Scientist: The target is ImuA, a protein associated with translesion DNA synthesis in Alteromonas, possibly just one domain of it: MSALITHLKNKQLVWQASQQAQTAAAKIATGVAELDQALNGGFPKQGVVRINSVMGIGELKLCMPIIQQRQQDKRQLFVMAPPVQINAEMLIAHDIAIEQVFFVANDDKANQLWACEQCLKSGLCHTVLLWQSKLSLTQAKRLQVAAEQGDCLLLLFEYNSVAQPLPISLSMNLSREQDVLHINIAKQRGGWPVSDLTVKHTLNSIRQRYQTVAQPHTKNNIVALHAQR

The starting binder is a nanobody: DVQLVESGGGLVQPGGSLRLSCAASGDLSSILGMGWYRQAPGKQRELVATIIYNGVEHYADSVKGRFTISRDNAKNTVYLQMNSLRPEDTAVYYCNAMKIDPSGNLLGYWGQGTLVTVSS

Co-folded model of the target and the binder:
């Protein structure tokens, strides 16, 4: 009697843990079916997602469906220290509600990390975009905890970083060969690493326009792009 | 500078209700949003509810359906209506406000806190 009940509870606990991992990791689809399958549905709704690549291979474009879906939360999108100007036309082209987008321009990397942590834990934003490489384990842990506290998703774009384990929700390395995106899922919470995932992901020539826009006087910075017209 | 003053805390029995107030004063231009956090003894400060400048509300899962955040723009005051209170809601409740100044700096402000005790 006791052994049978324990056996049934153990089977149920294993099933419940599997179901809880699936439901607790309610996901946001990237729109790339192969990637979404490897991520068990897509990106997490909260926590840190690290995307490491060379610059300009479509790393931000890959995330646009995530940001578009997250804006249904109706909180704000914070954009921190983008390496080139992100203009309103690009956001509108991806159906981003630009009135909910705020740019925070700090030119000191330590201040950028501090501001990012404050935004993440504030509860005021659904998503934060940050471009910064070479975070320490301690820095990454602080951002992960802050994102959990504020029910927020951080998309962290790193360029040419070395692979190291970080205490975060998802870590991916991207590379591109023409229209083919190579993805290594180095870590995902509630799932397994996936090596050498290969997907078709087309870029257009908008990337070149993105790189040529100067931003000297916007560093100190408009809160909402269109609200200051 | 923004100053935040919380009020409305107190002792209440389980199942009871309280309404917290956060009166904001000072330079309130460019406030992005305001919210309530709480900290129980020995625990980290946690999000309770927020309201952004355009009125969109967000709630922690632990308080959804029981707590309601609201704002009175004429009084520059944010309220937290807390219903169906439980002993685990016992904490010091802090008001928070965030703004971006004209130079693009992110600024955060905290009140001194108001104690809520839920006990029979």

Where does it sit?

Colleague: Against a hydrophobic patch formed by the target's F78, F102 and L124, bordered by K74 to Q76, the helix carrying A115 to S122, and D151. Numbering is sequential along each chain, without an antibody scheme. All structures and outcomes here are computed, with each effect judged from a predicted interface rather than measured.

Scientist: The first trial changes the binder's L to F at position 32 in CDR1 and I to W at position 52 in CDR2. What happens?

Colleague: L32 rests on the target's F78 and F102, and I52 on its Q76 and L124. The pair is predicted to destabilize the complex severely, leaving no reliable pose. Larger rings may crowd the interface, though neither can be blamed individually.

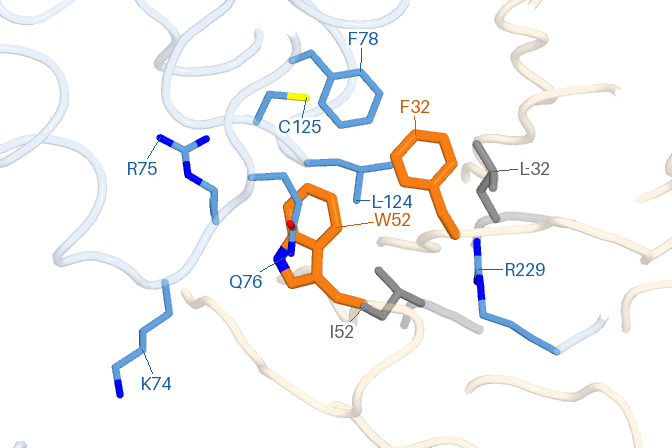
L to F at 32 and I to W at 52 near target Q76, F78 and L124, with old side chains gray, new ones orange and target residues blue. Here and below, any dashes link polar atoms that lie close in one sampled model; some don't hold up in repeat predictions, and the text doesn't count them.

Scientist: And Y to F at position 53 with N to V at position 54, both in CDR2?

Colleague: Y53 lies against the target's F102 and hydrogen-bonds to its E99 backbone, while N54 grazes its Q100. Computed binding drops sharply, and the binder's placement becomes uncertain. Both mutations remove polar groups, which this edge may need.

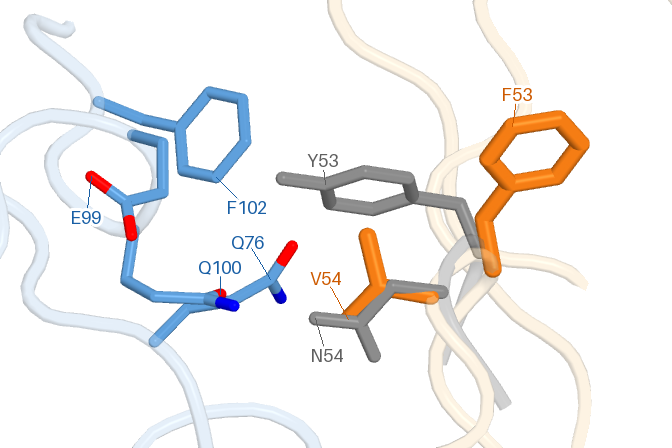
Y to F at 53 and N to V at 54, overlaid on the earlier pose near target E99, Q100 and F102.

Scientist: What about L to V at position 32 alone?

Colleague: That shortens the side chain touching the target's F78 and F102. The modelled interface improves, making this the parent sequence, the best so far and the base for further mutations. V32 keeps both contacts, and the binder's I100 now reaches F78, perhaps because valine leaves more room.

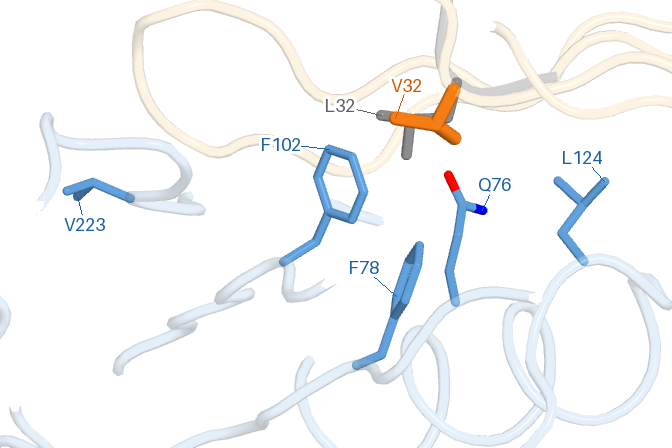
L to V at 32 beside target F78 and F102.

Scientist: Next is H to N at position 58 in CDR2, with G to N at position 104 in CDR3.

Colleague: H58 contacts the target's R75 and hydrogen-bonds to its D151, while G104 skims its V104. This variant ranks worse. N104 touches the target's A105 and forms a backbone-to-backbone hydrogen bond with it, but N58 retains only R75, and the binder's T50 stops packing against target G123. Those losses may outweigh the gain.

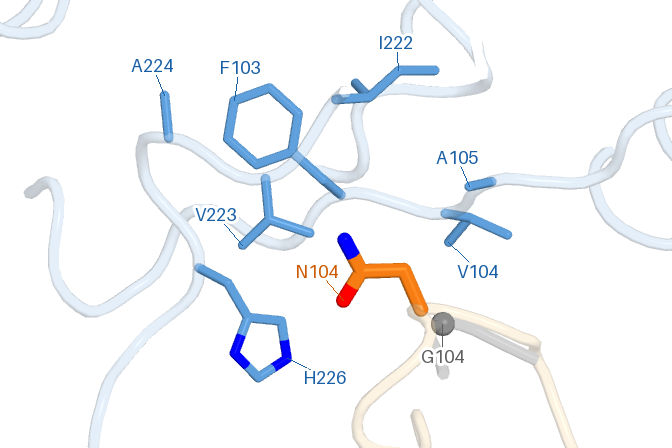
G to N at 104 near target V104 and A105.

Scientist: Suppose G to N at position 104 comes with S to G at position 30 in CDR1?

Colleague: S30 has no lasting target contact, and G104 only brushes the target's V104. Computed binding goes up, and both mutations join the parent sequence. G30 still makes no steady contact, and the binder's Y37 loses a hydrogen bond to target S122. N104 again bonds to the A105 backbone, a plausible benefit, though G30 could also contribute.

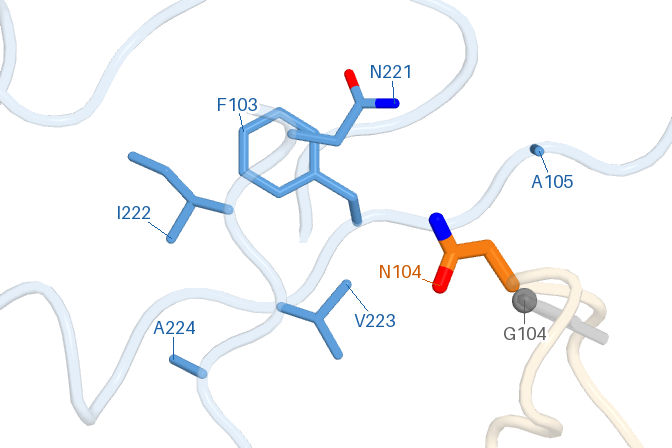
G to N at 104 beside target F103 and A105.

Scientist: How about G to D at position 33 in CDR1?

Colleague: G33 lightly touches the target's L124. The modelled interface deteriorates badly, with no dependable pose. A charged side chain is probably hard to accommodate beside that leucine.

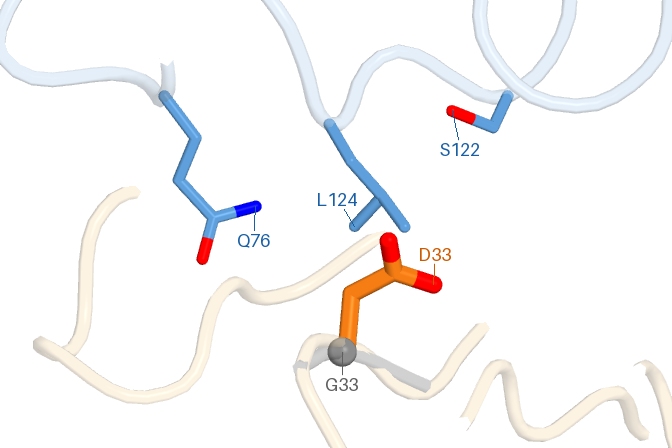
G to D at 33, overlaid on the earlier pose near target Q76, S122 and L124.

Scientist: And N to F at position 54?

Colleague: In the parent sequence, N54 just reaches the target's K74. The variant ranks far worse and has no trustworthy placement. A bulky nonpolar ring may suit this polar edge poorly.

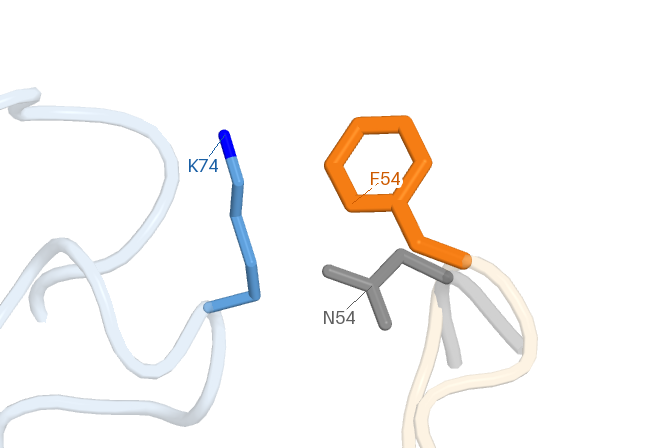
N to F at 54, overlaid on the earlier pose near target K74.

Scientist: What of Y to L at position 53 with N to Q at position 54?

Colleague: Y53 lies against the target's Q76 and F102 and bonds to its E99 backbone, while N54 grazes its K74. Together they are predicted to destabilize the complex. The pose shifts, leaving L53 brushing Q76 and Q54 only skimming Q76, E99 and Q100. Losing the tyrosine's contacts may be responsible, but this trial cannot separate the mutations.

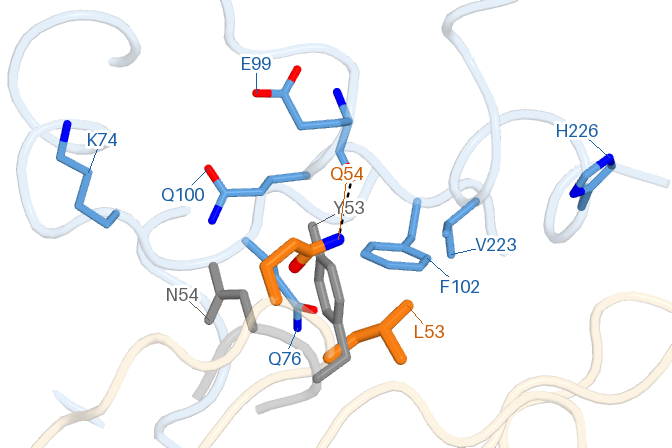
Y to L at 53 and N to Q at 54 near target Q76, E99, Q100 and F102.

Scientist: What does N to S at position 104 do?

Colleague: N104 pairs its backbone with that of the target's A105. With serine, computed binding goes down. That bond survives and some contacts around target S122 and G123 rearrange, so the contacts offer no clear explanation.

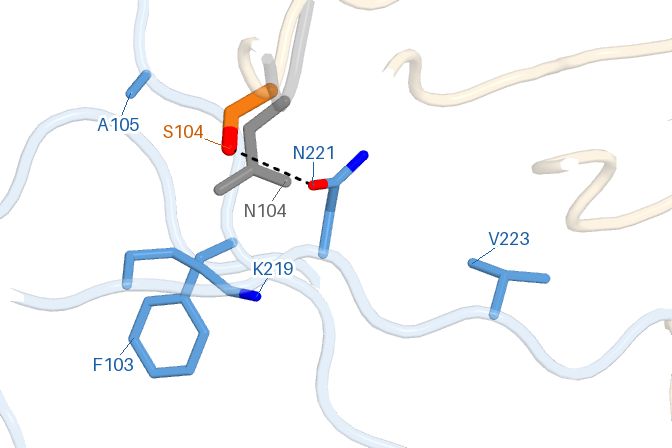
N to S at 104 beside target F103 and A105.

Scientist: And H to N at position 58 by itself?

Colleague: H58 now sits against the target's R75, G123 and D151. The modelled interface deteriorates. N58 makes only glancing contact with R75 and G123 and misses D151, suggesting that the histidine ring fills this spot better.

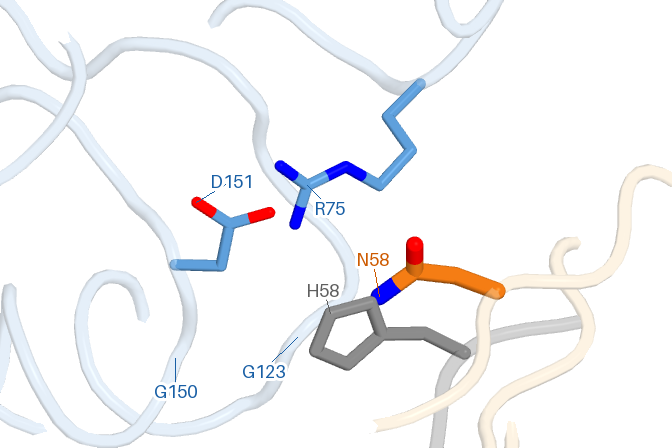
H to N at 58 among target R75, G123 and D151.

Scientist: Consider L to W at position 106 in CDR3.

Colleague: L106 nestles against the target's A115 and C119, and its backbone hydrogen-bonds to target N106. Computed binding falls steeply, and no convincing pose emerges. Tryptophan is probably too large for this space against the helix.

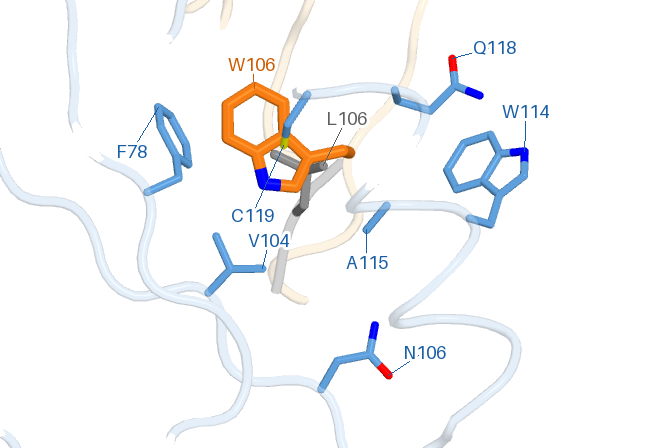
L to W at 106 near target N106, A115 and C119.

Scientist: What about V to E at position 32?

Colleague: V32 contacts the target's F78 and F102. Glutamate ranks far worse. The binder adopts a different pose, with E32 against target L124, probably because burying a charge beside two phenylalanines is costly.

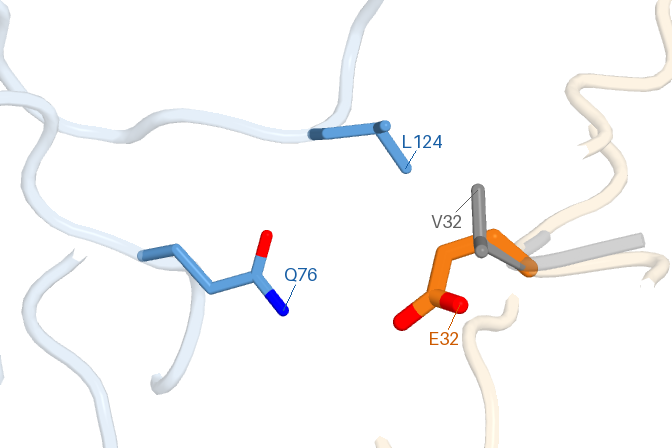
V to E at 32 near target Q76 and L124, with the old binder overlaid on the new pose.

Scientist: And G to S at position 108 in CDR3?

Colleague: G108 makes no consistent target contact. The mutation is predicted to stabilize the complex and enters the parent sequence. S108 only brushes the target's Q118, but the binder's framework residues Y37 and Q44 gain hydrogen bonds to target S122 and Q149, while two other contacts lapse. The benefit may be indirect, perhaps through a steadier loop.

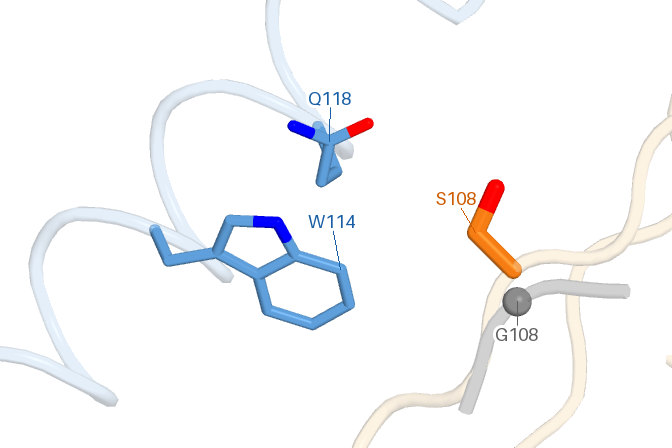
G to S at 108 near target W114 and Q118.

Scientist: How does I to T at position 52 fare with N to Q at position 54?

Colleague: I52 contacts the target's Q76 and L124, and N54 skims its Q100. The modelled interface improves, and both mutations are kept. T52 retains only Q76, while Q54 hydrogen-bonds to Q76 and the E99 backbone. The binder's V32 gains a backbone bond to Q76, although H58 loses its bond to target D151. Smaller threonine may let the longer amide settle in, but the credit belongs to the pair.

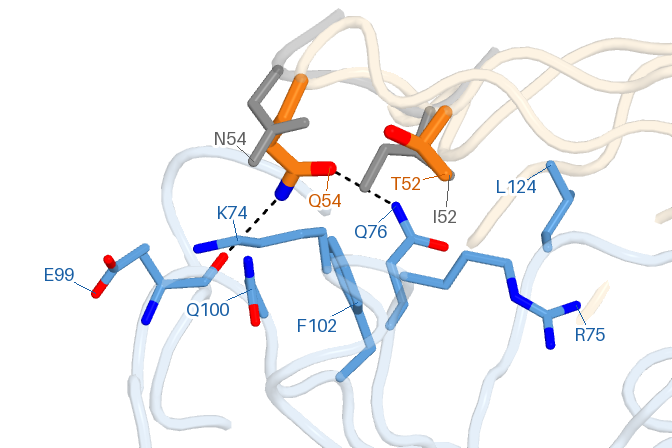
I to T at 52 and N to Q at 54 near target Q76, E99 and L124.

Scientist: Which design is best overall?

Colleague: That one, carrying G30, V32, T52, Q54, N104 and S108. It ranks far better than the start, with a confidently predicted interface: DVQLVESGGGLVQPGGSLRLSCAASGDLSGIVGMGWYRQAPGKQRELVATITYQGVEHYADSVKGRFTISRDNAKNTVYLQMNSLRPEDTAVYYCNAMKIDPSNNLLSYWGQGTLVTVSS

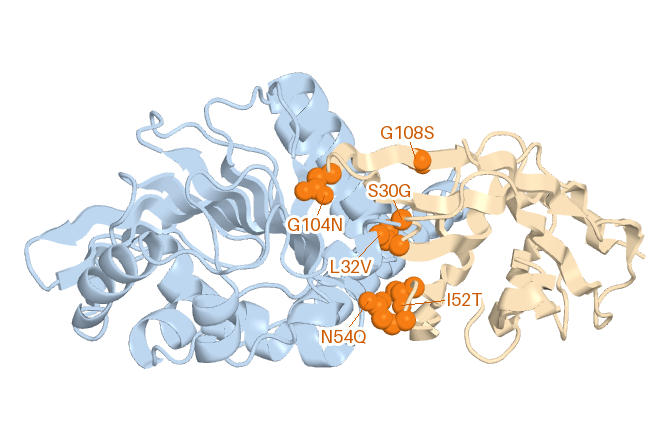
The whole final complex, with the target pale blue, the binder pale orange and side chains that differ from the start as orange spheres.

Scientist: So what does this target want from a binder?

Colleague: The predictions favor modest hydrophobic side chains at the core: the binder's V32 and I100 on target F78 and F102, and its M98 and L106 against the helix around C119. At the edges they favor polar groups, with T52 and Q54 together at target Q76, H58 beside target R75 and D151, and asparagine over serine at 104. The binder's Y37 and T50 supply hydrogen bonds to the target backbone at S122 and G123. Keeping Y53 looks prudent, although it is only ever changed alongside position 54. The predictions argue against negative charge at binder positions 32 and 33, phenylalanine at 54, tryptophan at 106, and enlarging 32 and 52 together.